Mutating a minibinder against a Streptomyces HNH nuclease domain-containing protein

The target, an HNH nuclease domain-containing protein from Streptomyces, is represented by this sequence: MAEKALLHAIAKIRTHTGSGGPSPHKPLALLWSIGRVAAKEKRLAPWSVFEREVGKLLADFGGTSHVTPHYPFTRLRGSGVWEVQGIHADAQDPSPAALLEADAKAGFTDDADQLLRTSRRARAKAVGLLRAKYFADGDQRLLFERVGLDGYLTASGRTEDNADARATKVIGAAGPVPRQATSGTRPVRDPGNVRDVKRWHGDLCQVCGEPLEVLLGRYSEAAHIQGIGSPHDGPDTTANMLCLCPNHHRQFDGLGIYVDAQWEVRRTKDDSSVSQLRRDHRHRIDAGYVEYHRMLCGKNG

The starting design is a minibinder of 80 residues: MYDFFAFRGTSAQALLREAERQLAEADARGEGSEDEFDFFIMAVLEYNDDDEDNEGISPEERATRREIRDLAERMFDRYA

Predicted starting complex, target first:
Amino acid sequence: MAEKALLHAIAKIRTHTGSGGPSPHKPLALLWSIGRVAAKEKRLAPWSVFEREVGKLLADFGGTSHVTPHYPFTRLRGSGVWEVQGIHADAQDPSPAALLEADAKAGFTDDADQLLRTSRRARAKAVGLLRAKYFADGDQRLLFERVGLDGYLTASGRTEDNADARATKVIGAAGPVPRQATSGTRPVRDPGNVRDVKRWHGDLCQVCGEPLEVLLGRYSEAAHIQGIGSPHDGPDTTANMLCLCPNHHRQFDGLGIYVDAQWEVRRTKDDSSVSQLRRDHRHRIDAGYVEYHRMLCGKNG
Amino acid sequence: MYDFFAFRGTSAQALLREAERQLAEADARGEGSEDEFDFFIMAVLEYNDDDEDNEGISPEERATRREIRDLAERMFDRYA
């Protein structure tokens, strides 16, 4: 299945629109199902599991006490990326009791499931689109933690996989930071890459151009565009880095700003322009990583 | 190659005219481009038609959104 076909199917799902906006039932079921993919769970979930888990999500995040998880369970077949087994193809809105009696199962089609399991890009785009369209006004952190997708709320990914965040947390919590080297396979940072990126830009922020003067000169931070930690697993290369001040580094990591296809820096909230990204001919940035970050922000152009 | 952001926040009718132009260009080439697929994804995301019970959309607006969706379906059916 082509990535564009998957994203188109997700973008076109039909929802009821009332006074409170589009119904969250189908979007919540899809988000939950991507969470299962990320957790490497089976493609199809039994109705009993779906009813319990999606029913709880609908109760907690759906804006109503009357939850109807059986509707998205079968109605998502109209998306072209969802399959239901154990019921007749023409069955219309089977009751919860009928679904249980049939031992019905549902989830992504084989093609959509395989794409979402094997493509970080497709998964990031799908999560970013759902978040931006249906979940922008709610408690996104709590919802995404509940479905195991909280790593998609930052460019760097999950905090425990970020060495700088891990070190900062330990220092702030209790005594000295342990500095023991690990013997396992972990991402290796090349300090030469950090040095080169910062030197090419003269420690000036690529978003604002402002120096941050400290005793020994200018200060900047080298930020990975596609984070090197889980779930993003980006490469440690200068093509995957920006030189940023601490303020814009935080905004970029938190998906508050993004870089568009014309190298304009924009605010994620309203797409307003911040600046043209400052670039240097020695620093060849790969547009593919910039696009990945833009997908996390729910933008596609 | 169009920046979708130039059309965000405009009328659905303005977006429909651009969608028609992009599909016609894809038809003339006999293939779709990545930027055209991205445009149609964003157009459908922004202007997806709602249920018949949606009281916030005039009949004219609903018809325009349906046309955008129909153009997107044709784009993806032909070239994806």

The site combines a helical target surface (Lys4, Leu7, His8, Ala11, Lys12, Leu129 and Ala132 to Tyr134) with loops around Arg14 and Asn300, so nonpolar patches lie among positive charges. The binder's second helix lays Phe37, Ile41, Val44 and Leu45 against this surface, while its third helix and N-terminal loop add flanking contacts. All structures and binding outcomes here are computed, and none has been tested by experiment.

Trial 1 applies Phe5Thr/Ala72His/Glu73Tyr to the starting design. Binder Phe5, in the N-terminal loop, rests on target Tyr258 and Asp271. In the third helix, Ala72 grazes target His8 and Glu73 forms a salt bridge with target Lys12. The predicted outcome is a large loss of binding. The variant cannot be placed reliably, so its contacts are unknown. Losing the aromatic packing or the charge pair could be responsible, and the starting design remains the running best.

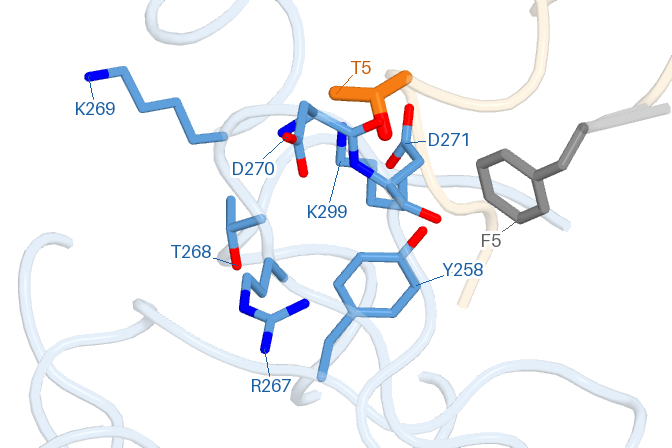
Phe5Thr laid onto the earlier pose near target Tyr258 and Asp271, with the old side chain gray, the new one orange and target residues blue. In every panel, a dashed line is a polar contact in that particular model; the text goes by what most predictions agree on, which may be fewer bonds.

Trial 2 makes Phe7Ile/Val44Thr. Binder loop residue Phe7 has no lasting target contact, while Val44 lies against target His8, Ala11 and Lys12. Carrying these mutations, the binder is predicted to bind far better, and it becomes the running best. Thr44 keeps the same neighbors, binder Met42 gains packing on target Leu129, and binder Asn48 loses its packing on target Lys12. Threonine resembles valine in shape but bears a hydroxyl, which may suit these partly polar surroundings, although Ile7 could also contribute.

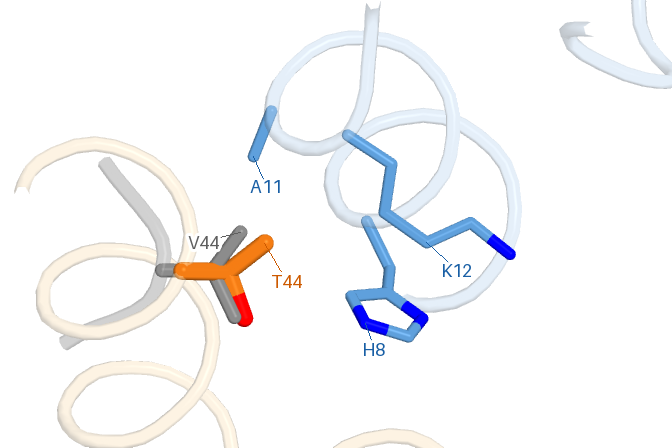
Val44Thr beside target His8, Ala11 and Lys12.

Trial 3 alters the second helix with Glu34Arg/Phe39Leu/Glu46Arg. Binder Glu34 pairs with target Lys4 and Arg121, though it also lies near target Glu3 and Glu291. Phe39 brushes target Asn300, and Glu46 brushes target Lys133. In this model, the mutations appear to leave the binder far worse at binding, and they are dropped. No dependable complex emerges. Replacing acids with arginines plausibly sets up repulsion with this lysine-rich surface.

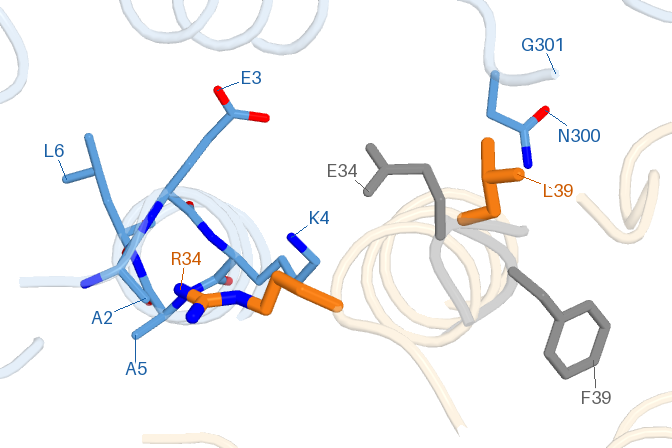
Glu34Arg and Phe39Leu laid onto the earlier pose near target Glu3, Lys4 and Asn300.

Trial 4 makes Tyr2Phe/Phe37Tyr, removing one ring hydroxyl and adding another. Binder Tyr2, in the N-terminal loop, hydrogen bonds to target Asn300, and Phe37 leans on target Lys4. The computed outcome is a large loss of binding, so the running best stands. The variant's placement is uncertain. Phenylalanine cannot make tyrosine's side-chain hydrogen bond, and a hydroxyl at position 37 may be awkward to accommodate, so either mutation could be costly.

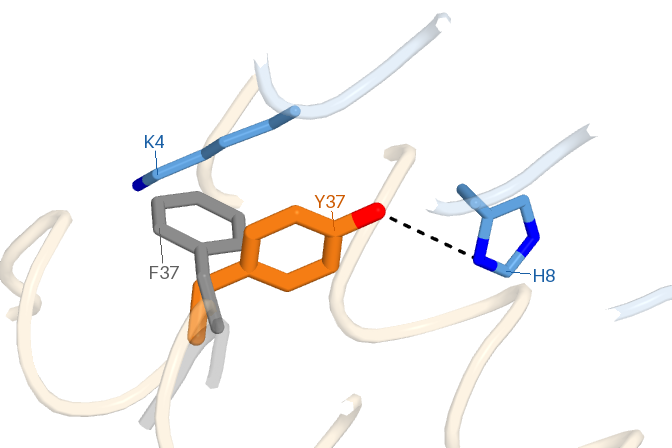
Phe37Tyr beside target Lys4 and His8.

Trial 5 makes Phe4Tyr/Thr44Val. Binder loop residue Phe4 lies on target Arg266, and Thr44 on target His8, Ala11 and Lys12. With this pair, the binder is expected to bind far worse than the running best, and neither mutation is kept. Its position on the target is unresolved. The return to valine undoes part of trial 2, which suggests that threonine matters, though neither trial isolates it.

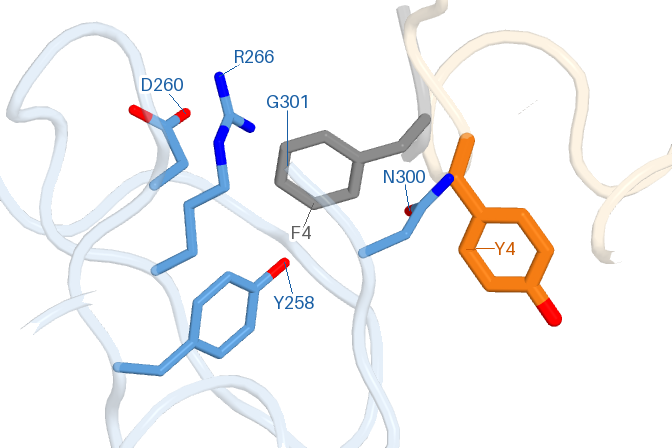
Phe4Tyr laid onto the earlier pose near target Tyr258, Arg266 and Asn300.

Trial 6 makes Phe39Asp/Glu46Pro in the second helix, where the old residues only skim target Asn300 and Lys133, respectively. In the model, the pair leaves the binder far worse at binding and is set aside. There is no trustworthy structure to inspect. Proline lacks the backbone hydrogen that helices use for bonding, and aspartate puts a charge in place of a nonpolar ring, so the damage may be to the binder's own fold.

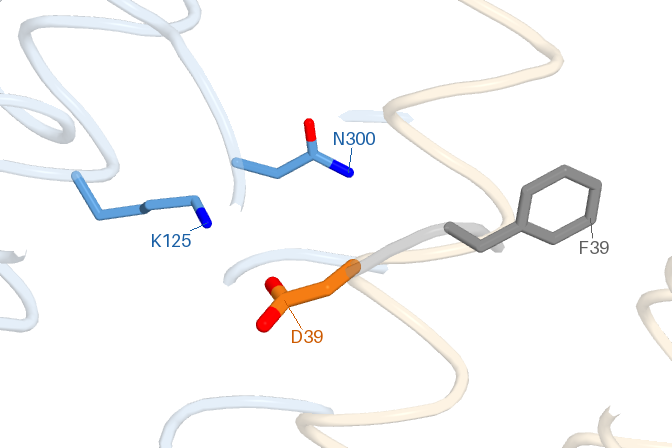
Phe39Asp laid onto the earlier pose near target Lys125 and Asn300.

Trial 7 makes Phe5Glu/Met42Leu. In the running best, Phe5 has no persistent target contact, while Met42 in the second helix packs against target Leu129 and Asn300. The outcome is a predicted gain in binding, and both mutations are carried forward. Leu42 touches the same residues only lightly. Binder Asp3 now packs and forms a salt bridge with target Lys299, although it also nears the like charge of target Asp271. Binder Asp38 is no longer close to target Glu291, and binder Glu34 loses its bridge to target Lys4. The benefit may therefore be indirect, arising from rearranged charge pairs.

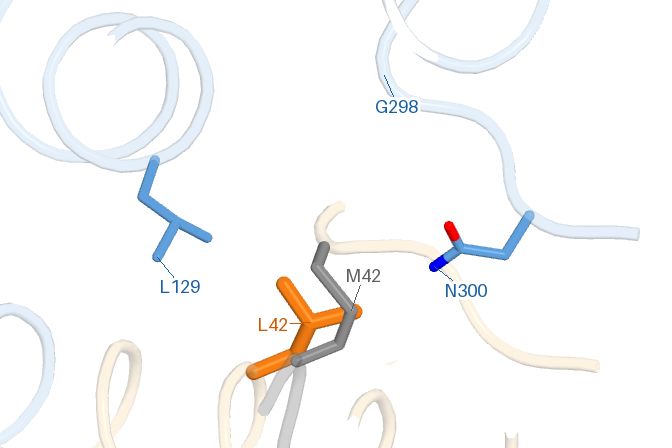
Met42Leu beside target Leu129, Gly298 and Asn300.

Trial 8 makes Phe4Gly/Ile41Leu. Binder Phe4 now sits on target Ala132 and Lys133, and Ile41 nestles among target Leu7, His8 and Leu129. Carrying these mutations, the binder is predicted to bind worse than the running best, which stays unchanged. Gly4 makes no lasting contact, Leu41 misses target His8, and binder Asp3 lets go of target Lys299. Some contacts appear, including a restored bridge from binder Glu34 to target Lys4, but they seem not to compensate. Glycine probably loosens the loop, and leucine's different branching may fit less well.

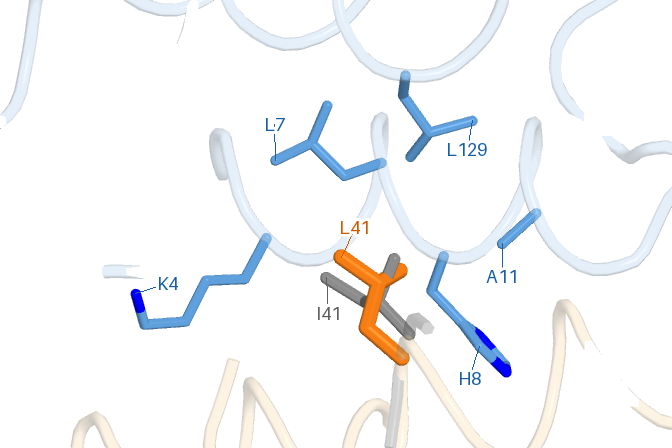
Ile41Leu among target Leu7, His8 and Leu129.

Trial 9 makes Phe4Tyr/Asp51Glu/Glu73Asp. Binder Phe4 contacts target Ala132 and Lys133, Asp51 in the loop after the second helix just reaches target Arg14, and Glu73 pairs with target Lys12. In this model, the mutations appear to leave the binder better at binding, giving a new running best. Tyr4 and Asp73 preserve the earlier contacts, while Glu51 forms a salt bridge with target Arg14. The longer reach of glutamate is the likeliest explanation, though it is not tested alone. Tyrosine's acceptance here also points toward Thr44Val as the problem in trial 5, although position 4 then had a different neighbor.

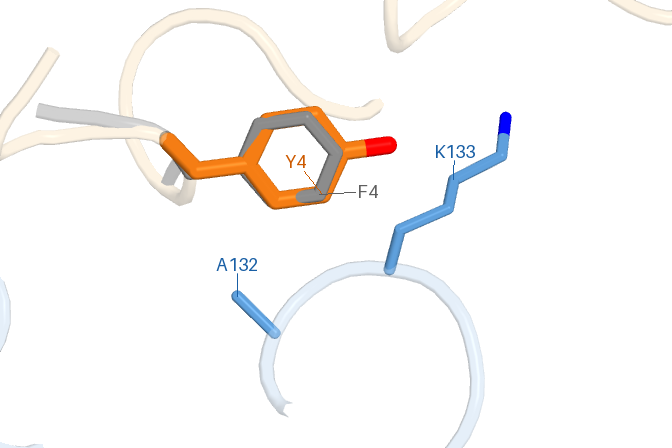
Phe4Tyr beside target Ala132 and Lys133.

Trial 10 makes Tyr4Phe/Ala72Glu. Binder Tyr4 rests on target Ala132 and Lys133, and Ala72 lies at the edge of target His8. The modeled outcome is a large loss of binding, and the pair is discarded. No reliable contacts are available to explain it. Since phenylalanine served at position 4 in earlier running bests, suspicion falls on the larger, charged side chain at position 72.

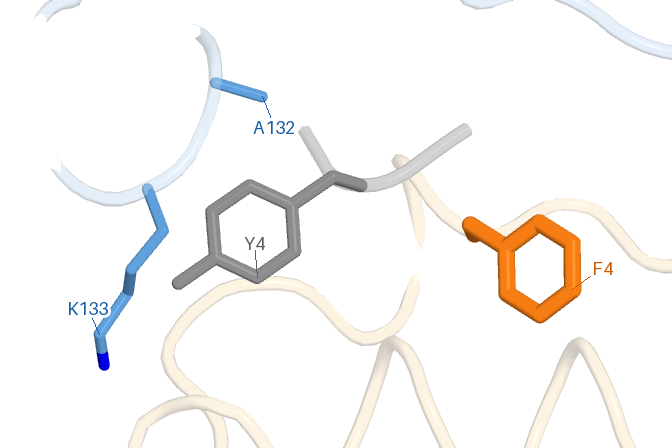
Tyr4Phe laid onto the earlier pose near target Ala132 and Lys133.

Trial 11 makes Asp38Leu/Asn48Ser. Binder Asp38, in the second helix, grazes target Asn300. Just beyond that helix, Asn48 hydrogen bonds to target Tyr134 and the backbone of target Ala11 and Ile13, while its own backbone bonds to target Arg14. With these mutations, the binder is computed to bind far worse than the running best, and they are not kept. The binder shifts, and Leu38 packs against target Asn300, but Ser48 retains only faint contacts. Binder Ile41 loses target His8, and binder Glu51 loses its bridge to target Arg14. Serine is probably too short to reproduce the amide's hydrogen bonds.

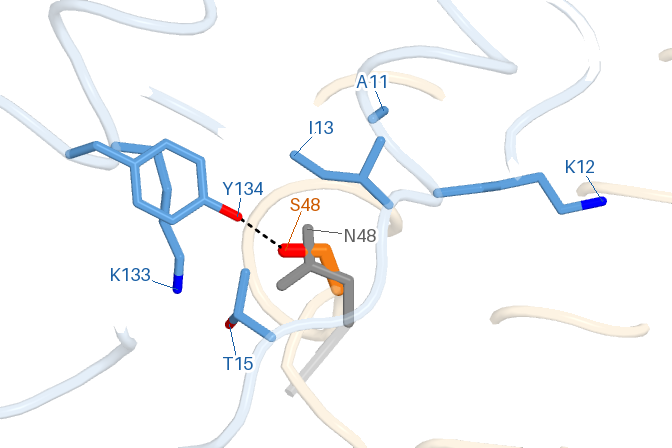
Asn48Ser among target Ala11, Ile13 and Tyr134.

Trial 12 makes Arg17Ala/Asn48Ser. Binder Arg17, in the first helix, has no regular target partner, while Asn48 holds the network just described. In the model, binding appears far worse, so the running best stands. Ala17 also lacks a partner. Ser48 settles against target Lys12 and hydrogen bonds to target Lys133, and binder Ile41 again loses target His8. The new bond seems a poor substitute for the original network.

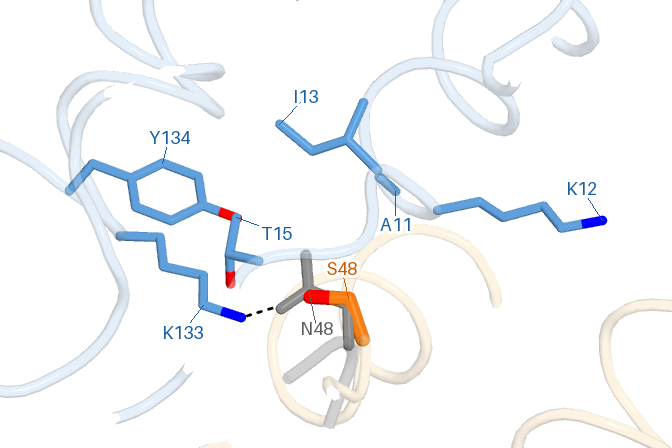
Asn48Ser among target Lys12, Lys133 and Tyr134.

Trial 13 makes Gln22Leu/Asn48Ser, changing the same hydrogen-bonding asparagine along with another first-helix residue that lacks stable target contact. The predicted outcome is a large loss of binding, and the variant is dropped. This time no clear bound arrangement emerges. Asn48Ser has now fared badly with three different companions, which strongly suggests that it is the shared cause.

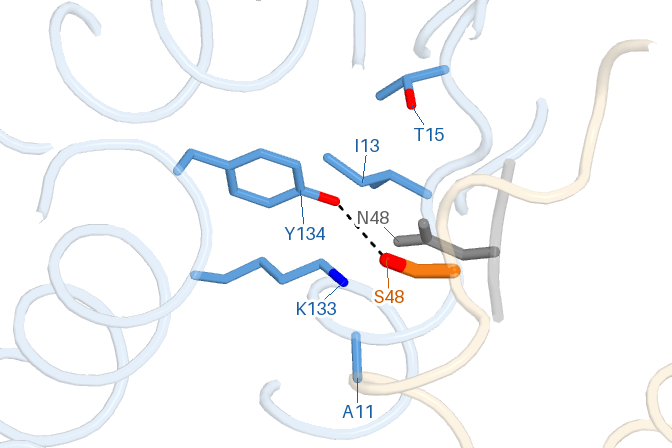
Asn48Ser near target Ala11, Ile13 and Tyr134.

Trial 14 makes Tyr2Ser/Ala72Lys. Binder Tyr2 lies against target Gly298 and Asn300 and shares a backbone hydrogen bond with target Lys299, while Ala72 lightly touches target His8. Carrying this pair, the binder is expected to bind far worse than the running best, and neither mutation is retained. The complex is too uncertain to yield contacts. Serine gives up the ring's packing, and lysine adds bulk and positive charge beside a basic surface, so either could account for the loss.

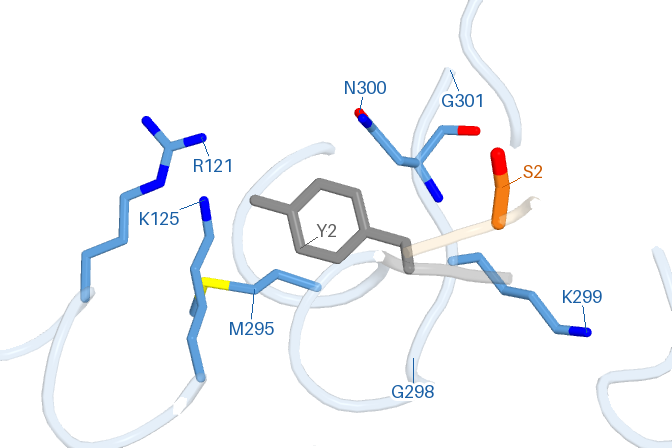
Tyr2Ser laid onto the earlier pose near target Gly298, Lys299 and Asn300.

The overall best is the design from trial 9, which carries Phe4Tyr/Phe5Glu/Phe7Ile/Met42Leu/Val44Thr/Asp51Glu/Glu73Asp. It is predicted to bind far better than the start, and its interface is modeled with confidence.

Its sequence is: MYDYEAIRGTSAQALLREAERQLAEADARGEGSEDEFDFFILATLEYNDDEEDNEGISPEERATRREIRDLADRMFDRYA

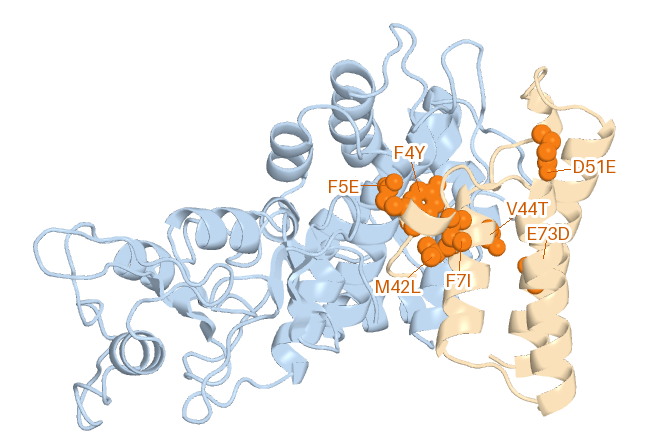
The whole final complex, with the target pale blue, the binder pale orange and side chains that differ from the start as orange spheres.

Against this target, the predictions favor a binder helix that sets nonpolar Ile41 and Leu45 on the patch around target Leu7, Ala11 and Leu129, with small, polar Thr44 alongside. Aromatic binder residues line the edges: Phe37 and Phe76 on target Lys4, Tyr2 by target Gly298 and Asn300, and Tyr4 on target Ala132 and Lys133. The best-supported preference is for asparagine at binder position 48, bonding to the target backbone and target Tyr134.

Around this core, the predictions favor acidic binder residues facing the target's positive charges: Asp3 toward target Lys299, Glu34 toward target Lys4, Asp50 and Glu51 toward target Arg14, and Asp73 toward target Lys12. They disfavor serine at binder position 48 and, more tentatively because the mutations came in groups, added positive charge or proline in the second helix, large side chains at position 72, and removal of the rings at positions 2 and 4.